User: The target is Group-specific protein from Bacillaceae.

Target sequence: MKPQTKERAEIIYSMLGQIIQKESASENELNRLTEICQLLKEDVEVGEKTSGVLDDLCEFGEKALQLNSDKQREEFIQQENRKLEEYYEHFKILLEGK

Starting nanobody: QVQLQESGGGLVQAGGSLRLSCAASGRIFGILDFGWFRQAPGKEREFVATVRWFGGDPVYADFVKGRFTLSRDNAKNMVYLQMNSLKPEDTAVYYCGANDGVTSYLGLEQVRYWGQGTQVTVSS

Co-folded model of the target and the binder:
Amino acid sequence: MKPQTKERAEIIYSMLGQIIQKESASENELNRLTEICQLLKEDVEVGEKTSGVLDDLCEFGEKALQLNSDKQREEFIQQENRKLEEYYEHFKILLEGK
Amino acid sequence: QVQLQESGGGLVQAGGSLRLSCAASGRIFGILDFGWFRQAPGKEREFVATVRWFGGDPVYADFVKGRFTLSRDNAKNMVYLQMNSLKPEDTAVYYCGANDGVTSYLGLEQVRYWGQGTQVTVSS
Repeated sequence: MKPQTKERAEIIYSMLGQIIQKESASENELNRLTEICQLLKEDVEVGEKTSGVLDDLCEFGEKALQLNSDKQREEFIQQENRKLEEYYEHFKILLEGK
Repeated sequence: QVQLQESGGGLVQAGGSLRLSCAASGRIFGILDFGWFRQAPGKEREFVATVRWFGGDPVYADFVKGRFTLSRDNAKNMVYLQMNSLKPEDTAVYYCGANDGVTSYLGLEQVRYWGQGTQVTVSS
């Protein structure tokens, strides 16, 4: 895995962990997550399975950012927590190289 | 919430060896860097060694000079510090530190999570 690709995957892994633990995210955190997600989606090194996870993760971020209040975003994140854990585990495994 | 617990400290003669362990608890914690730090009585806490959680070689403070080896076991969420050729000046409380940032190595100011510390005492 190229250094830039690995760095972006590490950012996603770390941010997902924090969001899952807090069951919340600020607009700034969601903007950053979505930006890195889009950059990694365009990376030719990511495989089909990772590309699918990134599609779902980018959609999550975009939907969260479209909500009108912090409370609505928090509720949405709590609803999506199981999916976020699945994304988190995917990136953990990807980074472990297995 | 990430919790770190050090173990393996104790009293040892100069020239001896100790192996420190740091256990990280929590299934989802997003840690990217682990490190060891130490604090002698009356001194500021100082960097000893750090490693990227997902690959890369450890980075050591200059005073280590090949005497200490940092290793990790990602499956067990464990980080180790093998300390050989110990000197009385290595006497300190040793702390495990971690962060969830993307820095190239873990410095004091980047540490987000600290352990309780384990005492290492090296007698002459």

Model: Every structure and outcome discussed here is a computed prediction, and none rests on a binding measurement.

User: The first trial is G55S in CDR2, numbering sequentially along each chain. What does G55 touch, and what happens?

Model: The starting design has no reliable pose, so G55 has no assignable contacts. Predicted affinity decreases, and the variant's placement is just as uncertain, leaving no structural explanation. The start remains the template, meaning the best design so far.

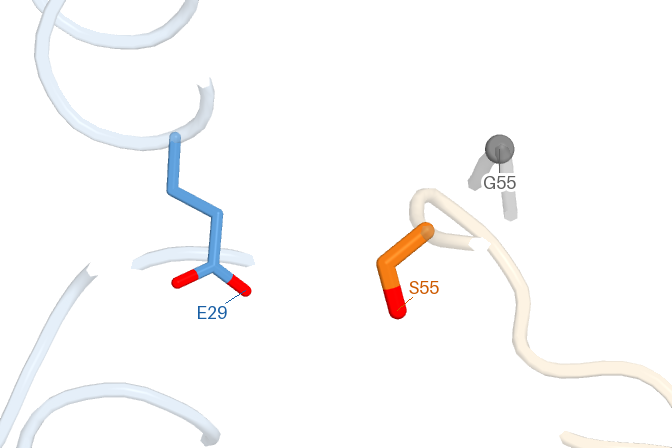
G55S near target E29, with the old binder overlaid on the new pose, the old side chain gray, the new one orange and target residues blue. Dashes in these pictures mark polar contacts in a single prediction; some don't hold up in repeat predictions, and the text doesn't count them.

User: What about F54V, next door in CDR2?

Model: The partners of F54 are likewise unknown. Valine decreases predicted affinity and is not kept. Losing a large aromatic surface may matter, but neither model is dependable enough to say.

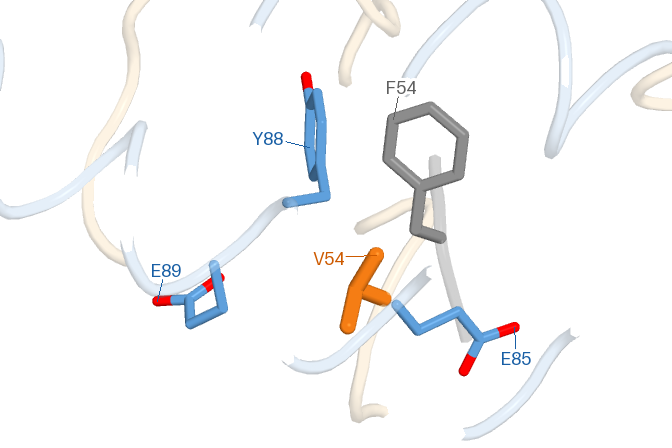
F54V with target E85, Y88 and E89, the old binder overlaid on the new pose.

User: And F29M in CDR1, where F29 also has no established contacts?

Model: Predicted affinity increases, and M29 joins the template. The nanobody now adopts a credible pose, with M29 resting against target G17, I20 and Y88. Glycine leaves room on a helix surface, and flexible methionine probably settles there more easily than a rigid ring.

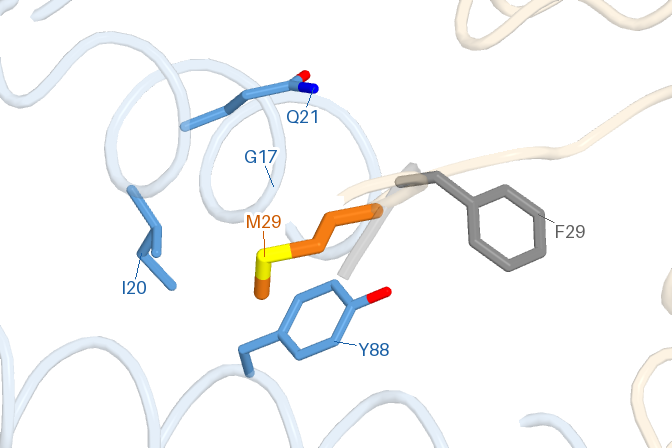
F29M with target G17, I20, Q21 and Y88.

User: Binder L32 in CDR1 lies against target E10, Y13 and S14. How does L32Y fare?

Model: It brings a large decrease in predicted affinity, and the pose becomes uncertain. Tyrosine may be too long for a space that suits leucine, so L32 stays.

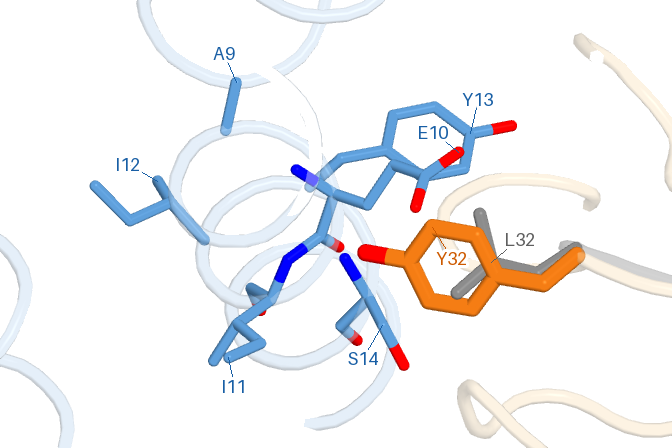
L32Y overlaid on the template's pose, with target E10, Y13, S14 and their neighbors.

User: R52 in CDR2 forms a salt bridge with target E10. What does R52L do?

Model: Predicted affinity decreases sharply, with no convincing pose left. Leucine cannot pair with a carboxylate, so the missing salt bridge is the likely cause. The template keeps R52.

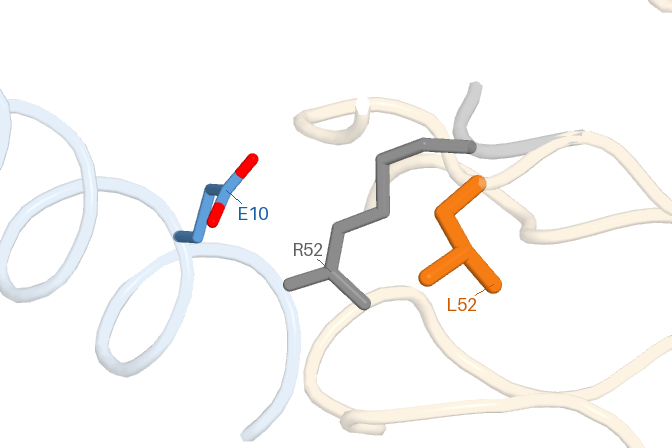
R52L overlaid on the template's pose, with target E10.

User: I31 in CDR1 only grazes target Y13. What comes of I31L?

Model: Predicted affinity decreases greatly, and the binder can no longer be placed reliably. So light a contact does not explain this. Isoleucine's branching near the backbone may help shape the loop, and it is retained.

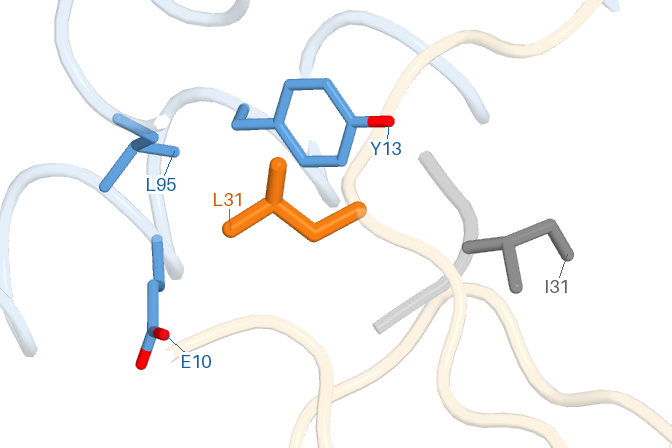
I31L overlaid on the template's pose, with target E10, Y13 and L95.

User: In CDR3, D100 makes a backbone hydrogen bond with target S14 and leans on Q18. What about D100N?

Model: This substitution increases predicted affinity and is carried forward. N100 makes the same two contacts, so they do not account for the gain. A neutral amide may be easier to bury than aspartate, particularly against a target rich in acidic residues.

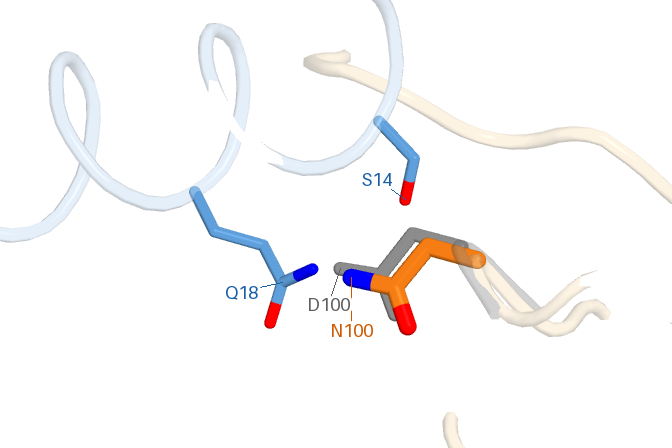
D100N with target S14 and Q18.

User: How does R52S go, replacing the arginine paired with target E10 by a small polar residue?

Model: The decrease in predicted affinity is large, and no trustworthy pose emerges. Serine and leucine both lack arginine's reach and positive charge, which suggests that polarity alone is insufficient. R52 stays.

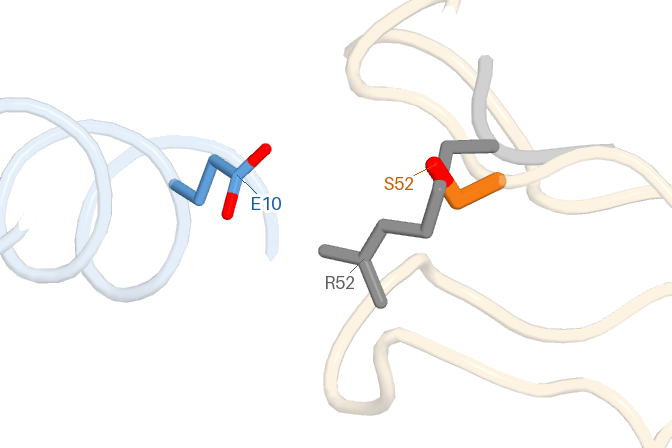
R52S overlaid on the template's pose, with target E10.

User: In the current template, G55 just brushes target K6. What does G55S do in this setting?

Model: Predicted affinity is essentially unchanged, so the template keeps glycine. S55 does form a hydrogen bond with K6, but bonding to an exposed lysine may gain little over bonding to water. The same substitution fares differently here than in the starting design, so context appears to matter.

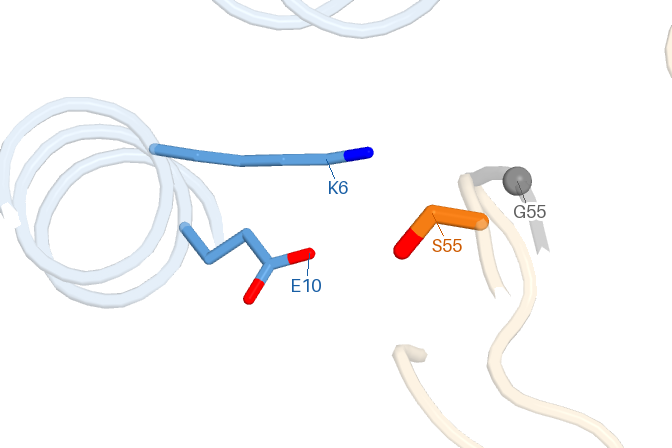
G55S with target K6 and E10.

User: R27 in CDR1 has a salt bridge to target E85. What is the result of R27L?

Model: Predicted affinity decreases, though less than with the substitutions at binder R52. The pose turns doubtful, plausibly because this second charge pair helps orient the nanobody. R27 is retained.

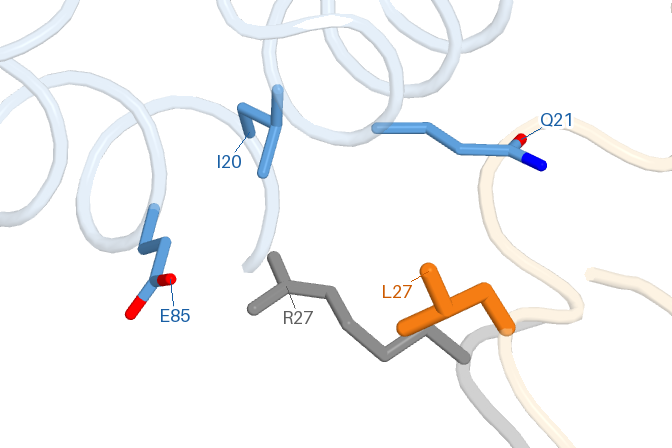
R27L with target I20, Q21 and E85.

User: And I28W? That CDR1 isoleucine makes only glancing contact with target Y88.

Model: A steep decrease in predicted affinity follows, and the placement is no longer dependable. The bulky indole might crowd the target or distort CDR1, though the original contact offers little evidence. I28 stays.

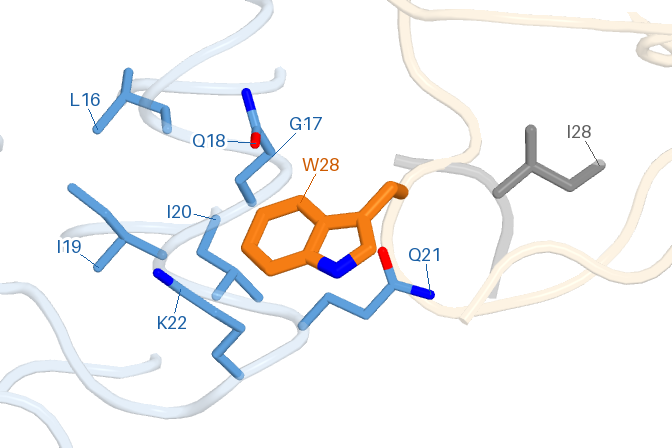
I28W overlaid on the template's pose, with target residues L16 through K22.

User: G30 in CDR1 makes backbone hydrogen bonds with target S14 and Y88. What happens with G30E?

Model: Predicted affinity decreases heavily, and there is no credible pose, so glycine remains. With the backbone this close to the target, there is probably little room for a side chain.

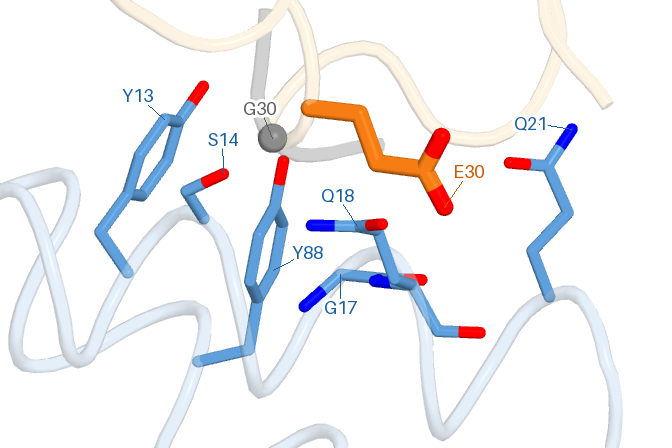
G30E overlaid on the template's pose, with target Y13, S14, G17, Q18, Q21 and Y88.

User: With N100 in the template, binder L32 still sits against target E10, Y13 and S14. How does L32Y do now?

Model: Again predicted affinity decreases by a wide margin, and the pose is unreliable. Seeing this in two templates supports the idea of a local size limit. Leucine is kept.

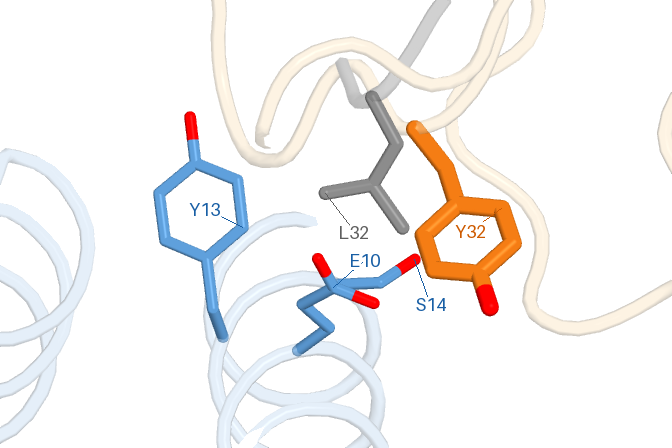
L32Y with target E10, Y13 and S14.

User: What about G30S, a smaller change to the glycine whose backbone bonds with target S14 and Y88?

Model: Serine also causes a large decrease in predicted affinity, without a convincing pose. Since it is small and neutral, glutamate's charge is unlikely to be the whole problem. The position seems to need glycine's tiny size or backbone freedom, and G30 stays.

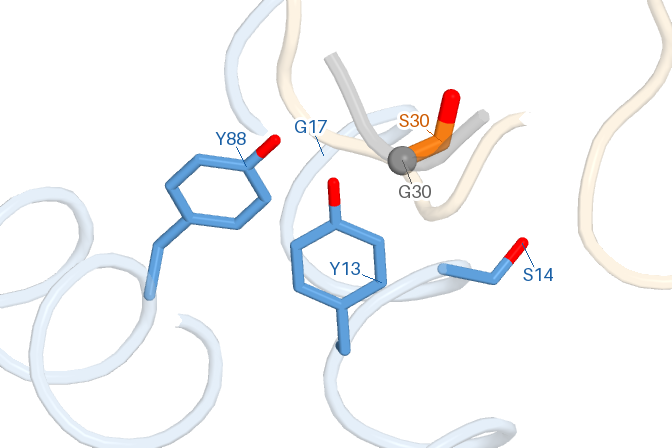
G30S overlaid on the template's pose, with target Y13, S14, G17 and Y88.

User: R112 in CDR3 lightly touches target Q18. What does R112K change?

Model: Predicted affinity holds about level, and the template is unaltered. K112 keeps both the positive charge and the faint contact with Q18, so this peripheral position seems to accept either residue.

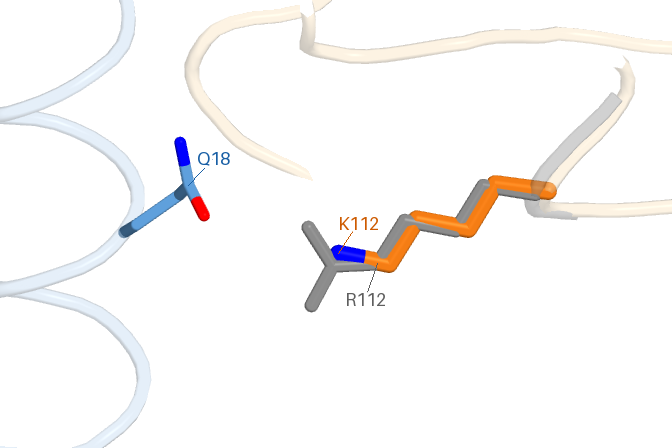
R112K with target Q18.

User: N99 in CDR3 has no consistent contact with the target. How does N99G turn out?

Model: Predicted affinity increases greatly, and G99 enters the template. It has no consistent target contact either, but its neighbor shifts. Binder N100 trades its backbone hydrogen bond with target S14 for one through its side chain, and stops leaning on Q18. Glycine may relieve strain and let CDR3 settle into a better shape.

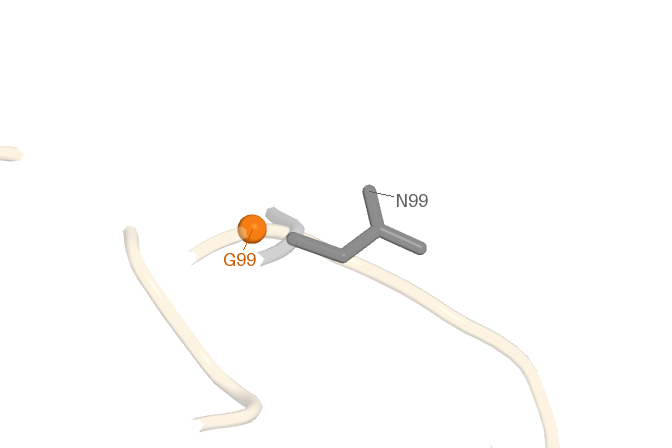
N99G, with no target residue close enough to be drawn.

User: F54 in CDR2 makes a backbone hydrogen bond with target K6 and nestles against Y13, L95 and E96. What about F54I?

Model: Predicted affinity decreases sharply, so F54 stays. I54 still meets target Y13, L95 and E96 and adds K92, but the bond to K6 disappears. Elsewhere, binder R27 gains contact with target Q21, binder M29 makes a backbone hydrogen bond with Q21, and binder R52 presses against target E10. Binder Y113 loses its hydrogen bond with Q21.

The new contacts evidently do not compensate. A flat aromatic ring probably fits this patch better than a branched aliphatic chain, which is also consistent with the F54V result.

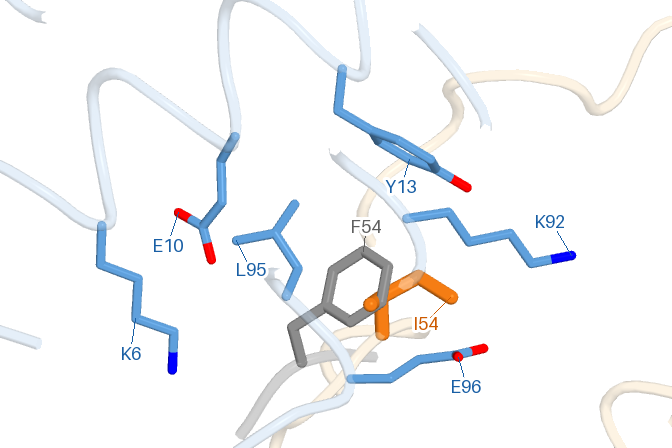
F54I with target K6, E10, Y13, K92, L95 and E96.

User: Which design is best overall?

Model: The one combining F29M, D100N and N99G. Its predicted affinity is far higher than the start's, and its modelled interface is moderately confident.

Final sequence: QVQLQESGGGLVQAGGSLRLSCAASGRIMGILDFGWFRQAPGKEREFVATVRWFGGDPVYADFVKGRFTLSRDNAKNMVYLQMNSLKPEDTAVYYCGAGNGVTSYLGLEQVRYWGQGTQVTVSS

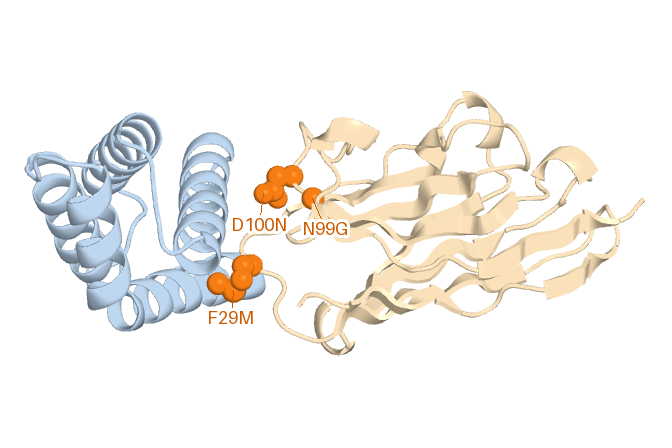
The whole final complex, with the target pale blue, the binder pale orange and the side chains that differ from the start as orange spheres.

User: What does this target want from a binder?

Model: The predictions favor a binder that fits closely against the target's helices, with arginines at binder positions 52 and 27 pairing with target E10 and E85.

In CDR1, they favor flexible, hydrophobic M29 against target G17, I20, Q21 and Y88, and compact L32 against target E10 and Y13. Binder I28 and G30 make backbone hydrogen bonds with target Y88, and position 30 appears to need glycine. In CDR2, aromatic F54 covers target Y13, L95 and E96 while its backbone bonds with K6.

In CDR3, the preference is for glycine at 99 beside neutral N100, which hydrogen bonds with target S14. Binder Y113 bonds with target Q21, although no trial substitutes it.

The predictions argue against removing either salt bridge, enlarging binder I28, G30 or L32, swapping I31 even for leucine, or replacing the F54 ring with a branched aliphatic chain. Serine at binder position 55 and lysine at 112 are tolerated once the pose is established, but neither brings a predicted gain.